Q: A phenylalanine near the N-terminus of the target, head decoration protein, nestles against an antibody's light chain. How does the rest of that antibody sit?

The target sequence is: MPFIEQKPRTADFLLSEANGSRSRETGEMAPTATAIYAGQILALNADGRYVPFAGKGDEPDSPVKAVGVLYANVPASDEPQAVVVIRRDAEVAGELLFGLDADATTDLQEVGVIVRI

The starting antibody Fv is: VH: QVELVQSGAEVKKPGESLKISCKGSGYTFTKYNIGWVRQAPGKGLEWMGIILLFFDKTRYSPSFQGQVTISADKSISTAYLQWSSLKASDTAMYYCARGKKGGQPNYLDYWGQGTLVTVSS VL: DIALTQPASVSGSPGQSITISCTGTSSNVGRKIFMSWYQQHPGKAPKLMIYEDSNRASGVSNRFSGSKSGNTASLTISGLQAEDEADYYCSSSRGGITPAVFGGGTKLTVL

A model of the two together, with the target as the first chain:
Amino acid sequence: MPFIEQKPRTADFLLSEANGSRSRETGEMAPTATAIYAGQILALNADGRYVPFAGKGDEPDSPVKAVGVLYANVPASDEPQAVVVIRRDAEVAGELLFGLDADATTDLQEVGVIVRI
Amino acid sequence: QVELVQSGAEVKKPGESLKISCKGSGYTFTKYNIGWVRQAPGKGLEWMGIILLFFDKTRYSPSFQGQVTISADKSISTAYLQWSSLKASDTAMYYCARGKKGGQPNYLDYWGQGTLVTVSS
Amino acid sequence: DIALTQPASVSGSPGQSITISCTGTSSNVGRKIFMSWYQQHPGKAPKLMIYEDSNRASGVSNRFSGSKSGNTASLTISGLQAEDEADYYCSSSRGGITPAVFGGGTKLTVL
Repeated sequence: MPFIEQKPRTADFLLSEANGSRSRETGEMAPTATAIYAGQILALNADGRYVPFAGKGDEPDSPVKAVGVLYANVPASDEPQAVVVIRRDAEVAGELLFGLDADATTDLQEVGVIVRI
Repeated sequence: QVELVQSGAEVKKPGESLKISCKGSGYTFTKYNIGWVRQAPGKGLEWMGIILLFFDKTRYSPSFQGQVTISADKSISTAYLQWSSLKASDTAMYYCARGKKGGQPNYLDYWGQGTLVTVSS
Repeated sequence: DIALTQPASVSGSPGQSITISCTGTSSNVGRKIFMSWYQQHPGKAPKLMIYEDSNRASGVSNRFSGSKSGNTASLTISGLQAEDEADYYCSSSRGGITPAVFGGGTKLTVL
């Protein structure tokens, strides 16, 4: 039987959040050649738009920070797109995140986004 | 620069216990995962499990759950693979390898030299 | 659980291109996965060649390329050389933290 990939669902990574929409912010995703899925860990580029967090590698001085987690799927587009991001005061299921590493976990914890394994 | 050095070859009898080691150097040990991979003689590679050092969590492939214990001593940058009672079918080469920093995706960029374990009467 | 199927062997002549396939099968619908490829010479530890479907690992020749379409990953080796004769394993990992799986391996023979 061929393997069937299923797209992540909106907020399927989200275990808890603050009352109402306090954990969520709107913003813009930078143009992307491929779809980006709910659970993607995000950084900000120089233009203040969201991009996938690519990690810091072994470069401890990297200015890149993981700032939040993408709430819902975003299609490929050569234009910026409006998105919702989990930015604070939430618990997230680490198994459902994309781009998770030790640096992302530390950065997210600084803004009150706690990764559960 | 990045290096994983495994303990030496072992010859054991069925029923004996064994703990083999994998020492990492040249990088921040606790920020990366360590995976264990088995290769039986003349056979392919099998993922046994992975330890997520930053999270102090261990995940096993289904075939190995309950069959082995994966652990680490962060103070000496060393991961371990352990059997409480070896079987002849445990005869294989065992590799440790470093996983991407922080847990995903789970690919193995640097490999130890392997530890040959022979279990025979 | 994901199972990865590779051909048992492939062969080619020096200078040619060859492609090794890796097809995912499963009893379950799964989340987005990433594929990697490893080379293993006899008596040696495996070496990472391709990660995240198409990225070359550090120090890997540009003669090696990876791609993925649907549930099938492909490793292509162009300008085939004698030292490319080895076993090649695909491996899959999810966007999660669970152990990955390996394909059964493909023995590449260079004439």

A: All structures and binding effects here are predicted, not measured. Numbering is sequential along each chain. Light-chain CDR-L1 runs beside target M1 to Q6, including that phenylalanine, F3. The heavy chain meets a hydrophobic patch around target L100, V115 and I117, as well as the acidic D58, E95 and D103.

Q: Is heavy-chain Y32→R deleterious to binding of the target?

A: No; it is predicted to be advantageous. In CDR-H1, a hydrogen bond to target D58 becomes a salt bridge, and heavy-chain G102 gains a backbone hydrogen bond to target D101. A positive charge probably suits this acidic spot. R32 is carried forward.

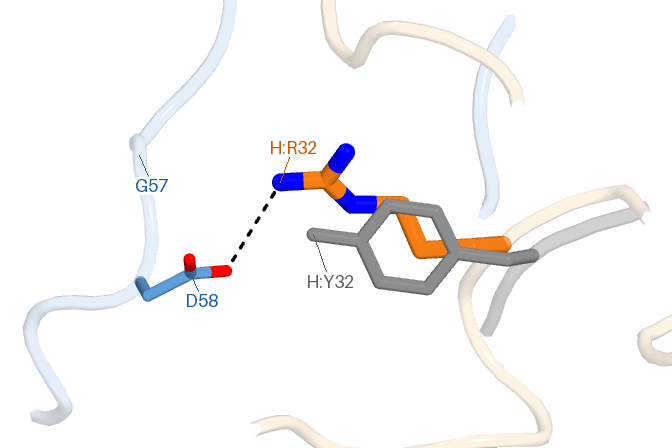
Heavy-chain Y32→R, with the old side chain gray, the new one orange, and target G57 and D58 blue. Here and below, any dashes link polar atoms that lie close in one sampled model; only those that persist from model to model count as bonds in the text.

Q: Does heavy-chain Q104→R favour binding or disfavour it?

A: The prediction disfavours it, relative to the best design so far. Either side chain rests against target F98 from CDR-H3, while heavy-chain K101 trades a hydrogen bond to target G57's backbone for a salt bridge with target D101. These contacts don't readily explain the decline. Q104 stays.

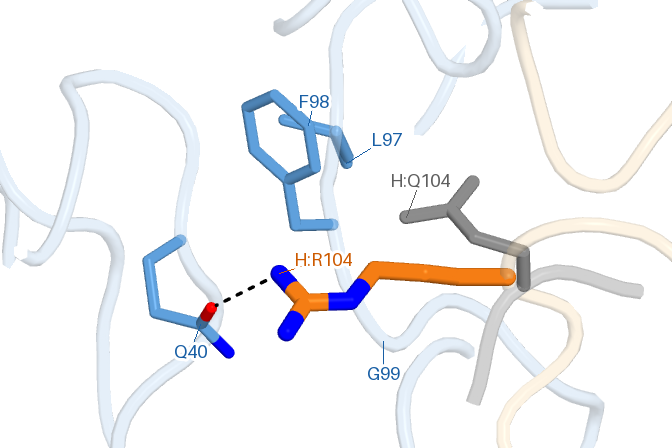
Heavy-chain Q104→R beside target Q40, L97, F98 and G99.

Q: Does heavy-chain P105→F weaken or strengthen binding to the target?

A: Neither; predicted binding is steady. The CDR-H3 proline only grazes target L100, whereas phenylalanine lies against it. The added hydrophobic contact brings no evident benefit, so proline remains.

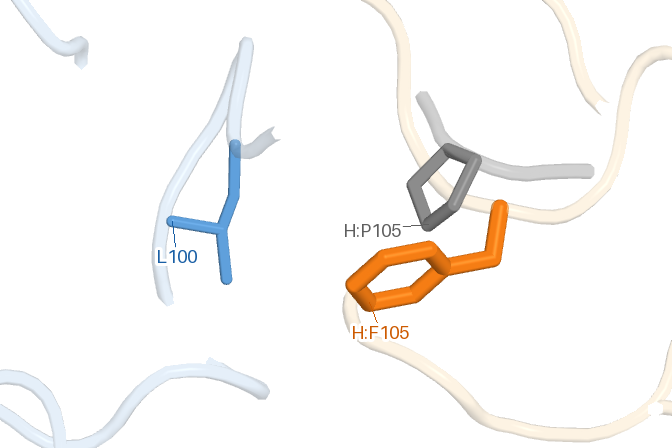
Heavy-chain P105→F beside target L100.

Q: With light-chain I33→D, is binding tightened or loosened?

A: Greatly loosened, by the look of the prediction. This CDR-L1 isoleucine leans on target F3, and its backbone hydrogen-bonds to target E5. With aspartate, the antibody cannot be placed reliably. Plausibly, a negative charge is unwelcome between an aromatic ring and another acid. I33 stays.

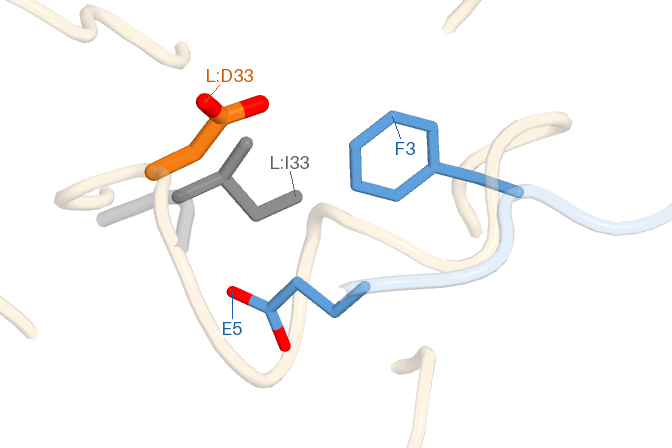
Light-chain I33→D near target F3 and E5, with the variant laid onto the earlier design's pose.

Q: Is heavy-chain G103→D deleterious to binding?

A: Yes, it is predicted to be strongly deleterious. The CDR-H3 glycine skims target G99 and L100; aspartate makes a backbone-to-backbone hydrogen bond with L100. That bond doesn't explain the loss, though a new acid may sit poorly near target D101, or the loop may need glycine's flexibility. Glycine is retained.

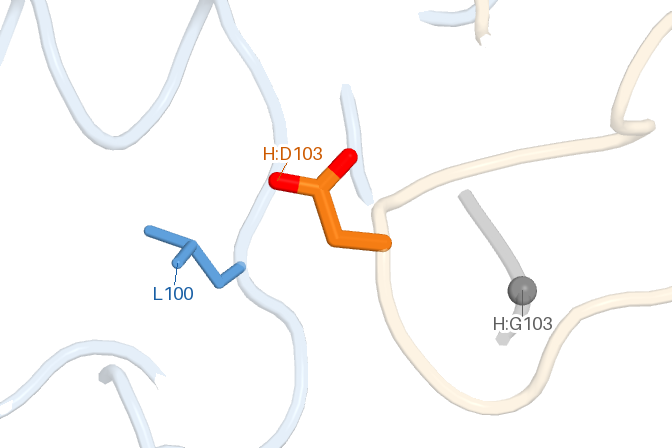
Heavy-chain G103→D near target L100, with the old binder laid onto the new pose.

Q: Does heavy-chain K31→Y favour binding or disfavour it?

A: It heavily disfavours computed binding. Tyrosine preserves this CDR-H1 position's contact with target A102 but gives up the salt bridge to target D103. Heavy-chain G102 also loses its hydrogen bond to target D101, although heavy-chain K101 gains contact there. The missing charge pair is the likely cost, and K31 stays.

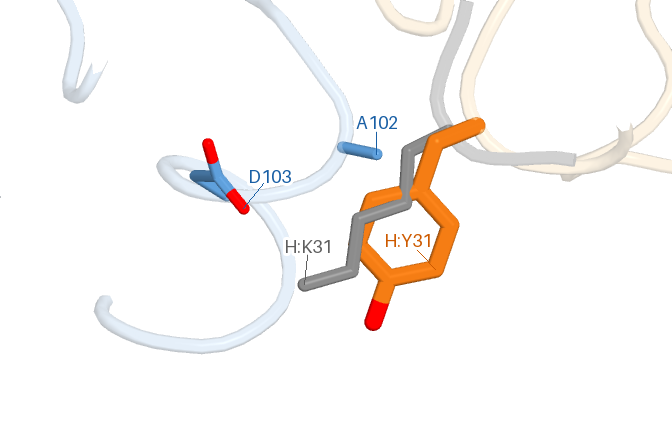
Heavy-chain K31→Y beside target A102 and D103.

Q: Does light-chain G96→S weaken or strengthen binding?

A: It strengthens predicted binding. The CDR-L3 glycine has no consistent target contact, while serine brushes target L97. Meanwhile, heavy-chain R59 loses its salt bridge to target E95. The contacts leave the gain unexplained; perhaps serine steadies the loop. S96 joins heavy-chain R32 in the best design so far.

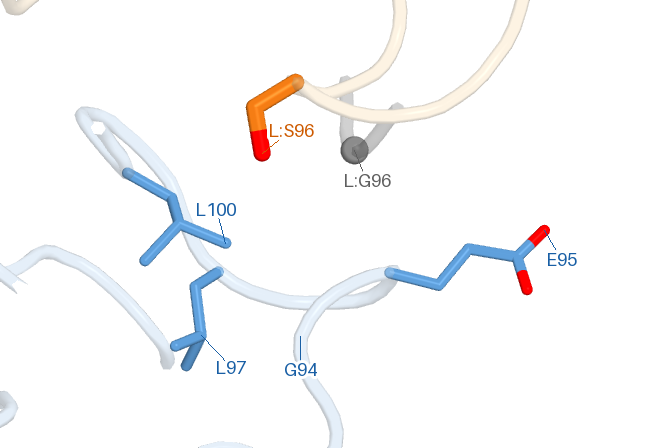
Light-chain G96→S among target G94, E95, L97 and L100.

Q: With heavy-chain Q104→R on this updated design, is binding tightened or loosened?

A: Much loosened, as modelled. Contact with target F98 again survives, but heavy-chain R32 loses its salt bridge to target D58, heavy-chain G102 its hydrogen bond to target D101, and light-chain I2 its contact with target F3. The longer, charged side chain may unsettle the wider fit. Q104 stays.

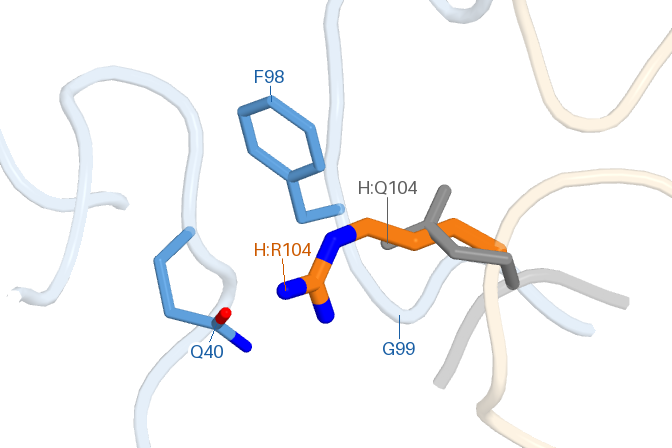
Heavy-chain Q104→R beside target Q40, F98 and G99.

Q: Is heavy-chain F55→H deleterious to binding?

A: No, it is predicted to be neutral. This CDR-H2 phenylalanine covers target L100, T105, V115 and I117. Histidine keeps the I117 contact and hydrogen-bonds to T105. Heavy-chain K57 also bonds to target I117's backbone, and heavy-chain R59 regains its salt bridge with target E95. Polar gains may offset the reduced hydrophobic contact. F55 is kept.

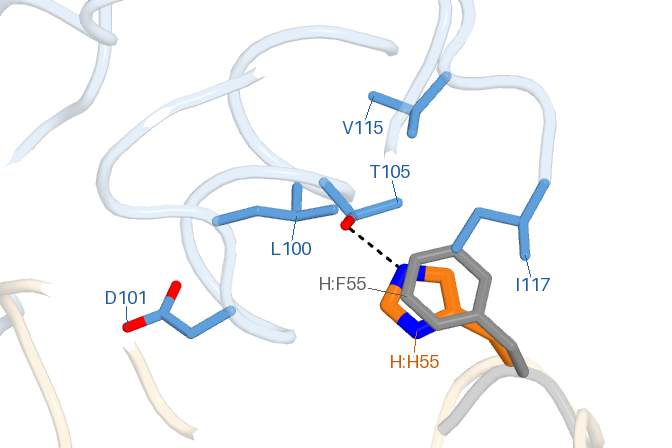
Heavy-chain F55→H among target L100, D101, T105, V115 and I117.

Q: Does light-chain I33→V favour binding or disfavour it?

A: Neither, it seems from the prediction. Valine preserves both the contact with target F3 and the backbone hydrogen bond to target E5. Elsewhere, heavy-chain K101 and light-chain S96 gain hydrogen bonds to the target backbone, while light-chain K32 no longer rests against E5. A smaller hydrophobic residue apparently serves where aspartate does not. I33 remains.

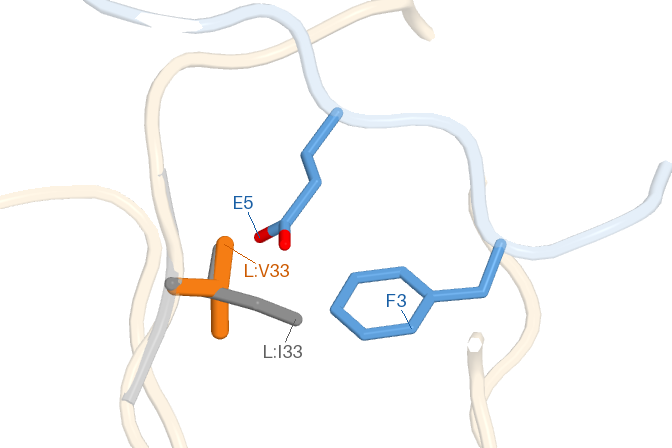
Light-chain I33→V beside target F3 and E5.

Q: Does heavy-chain F55→T weaken or strengthen binding?

A: It sharply weakens predicted binding. Of the patch phenylalanine covers, threonine only just reaches target I117. Heavy-chain F54 picks up target L100 and I117, but heavy-chain K101 loses a salt bridge to target D103, and light-chain contacts with target F3 and I4 thin out. Since histidine is tolerated, a ring's size and flatness probably matter. F55 stays.

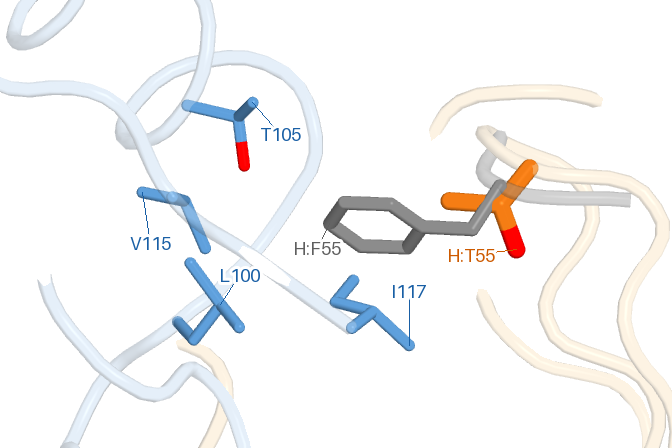
Heavy-chain F55→T with target L100, T105, V115 and I117.

Q: With heavy-chain F54→P, is binding tightened or loosened?

A: Loosened, going by the prediction. Phenylalanine lies across target A102 and T105, on a helix; proline holds only A102, and neighbouring heavy-chain F55 loses target V115. Proline offers less surface and may also distort CDR-H2. This variant is set aside.

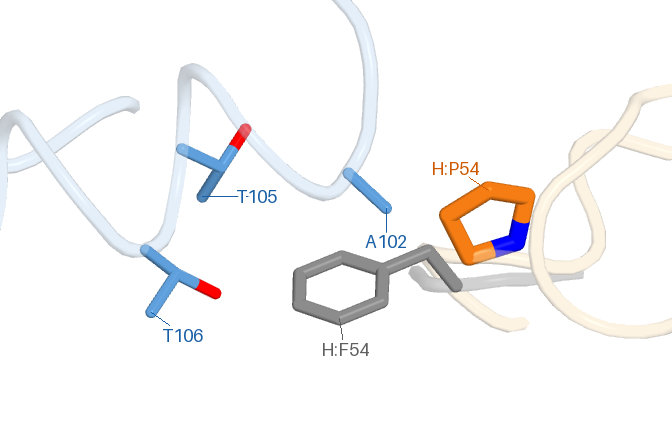
Heavy-chain F54→P beside target A102, T105 and T106.

Q: Is heavy-chain P105→G deleterious to binding?

A: No; the computed effect is advantageous. Proline's faint touch on target L100 goes, and glycine makes no lasting contact. However, heavy-chain R59 and R98 gain salt bridges to target E95 and D58 respectively, and light-chain S96 hydrogen-bonds to target L100's backbone. Light-chain R31 loses contact with target P8 and F98, plus its hydrogen bond to target L96. As phenylalanine here is neutral, glycine's flexibility or small size may let the loops resettle. G105 is carried forward.

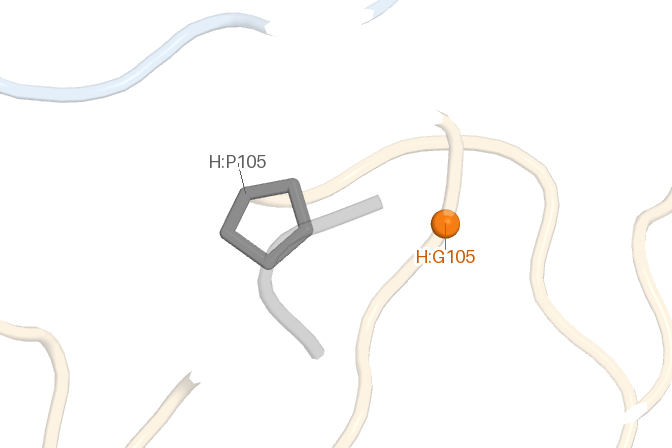
Heavy-chain P105→G, with the old binder laid onto the new pose and no target residue close enough to draw.

Q: Does light-chain G30→M favour binding or disfavour it?

A: Seemingly neither, as modelled. Both residues pair their CDR-L1 backbone with that of target I4 and Q6, which may explain the tolerance. Methionine adds contact with target F3, and light-chain R31 recovers several interactions, but light-chain V29 slips off target I4 and heavy-chain K101 off target D101. G30 stays.

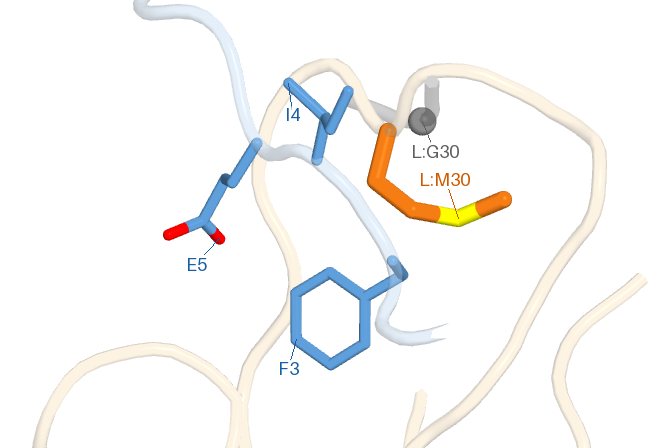
Light-chain G30→M beside target F3, I4 and E5.

Q: Does heavy-chain L52→Y weaken or strengthen binding?

A: It is expected to weaken it greatly. The CDR-H2 leucine grazes target I117, while tyrosine finds no stable partner. Light-chain S96 and I97 gain contact with target L100 and I117 respectively, so the contacts don't account for the drop. The bulkier ring might crowd its own loop. L52 stays.

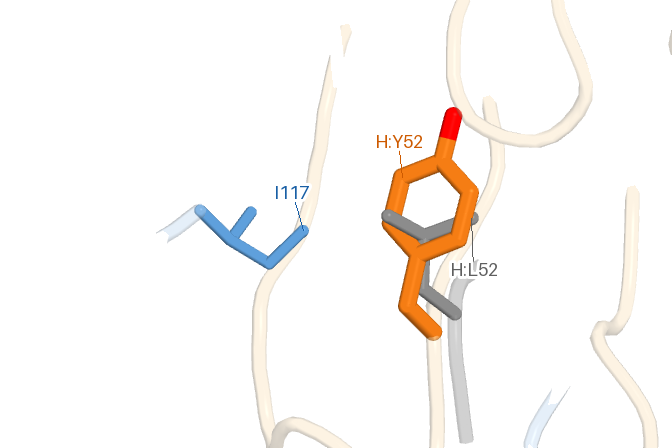
Heavy-chain L52→Y near target I117.

Q: Which design is best overall?

A: The one combining heavy-chain Y32→R and P105→G with light-chain G96→S. It is predicted to bind far better than the start, and its interface is modelled with confidence.

Its sequence is: VH: QVELVQSGAEVKKPGESLKISCKGSGYTFTKRNIGWVRQAPGKGLEWMGIILLFFDKTRYSPSFQGQVTISADKSISTAYLQWSSLKASDTAMYYCARGKKGGQGNYLDYWGQGTLVTVSS VL: DIALTQPASVSGSPGQSITISCTGTSSNVGRKIFMSWYQQHPGKAPKLMIYEDSNRASGVSNRFSGSKSGNTASLTISGLQAEDEADYYCSSSRGSITPAVFGGGTKLTVL

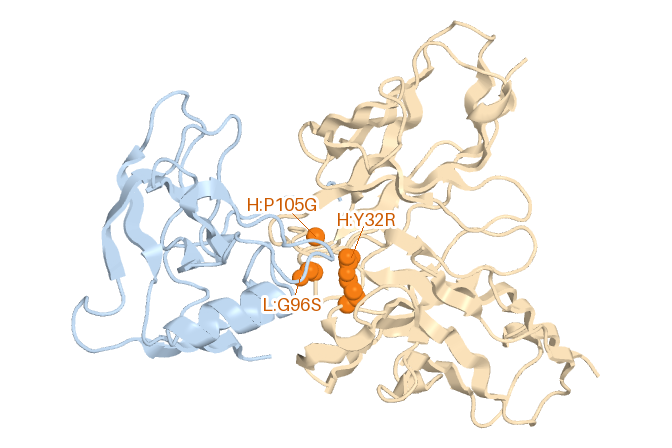
The whole final complex, with the target pale blue, the binder pale orange, and side chains that differ from the start as orange spheres.

Q: What does this target want from a binder?

A: The predictions favour positive side chains at heavy-chain 31 and 32, facing target D103 and D58. They favour rings in CDR-H2: phenylalanine at heavy-chain 54 against the target helix, and phenylalanine or histidine at 55 against target I117. Target F3 is suited by isoleucine or valine at light-chain 33, with CDR-L1 hydrogen-bonding along the adjoining target backbone. Glycine at heavy-chain 105 and serine at light-chain 96 also help, possibly through loop shape.

The same predictions argue against aspartate at light-chain 33 or heavy-chain 103 and, in the heavy chain, tyrosine at 31 or 52, proline at 54 and threonine at 55. Positive charge appears useful where it has an acidic partner: at heavy-chain 104, beside target F98, the predictions favour glutamine over arginine.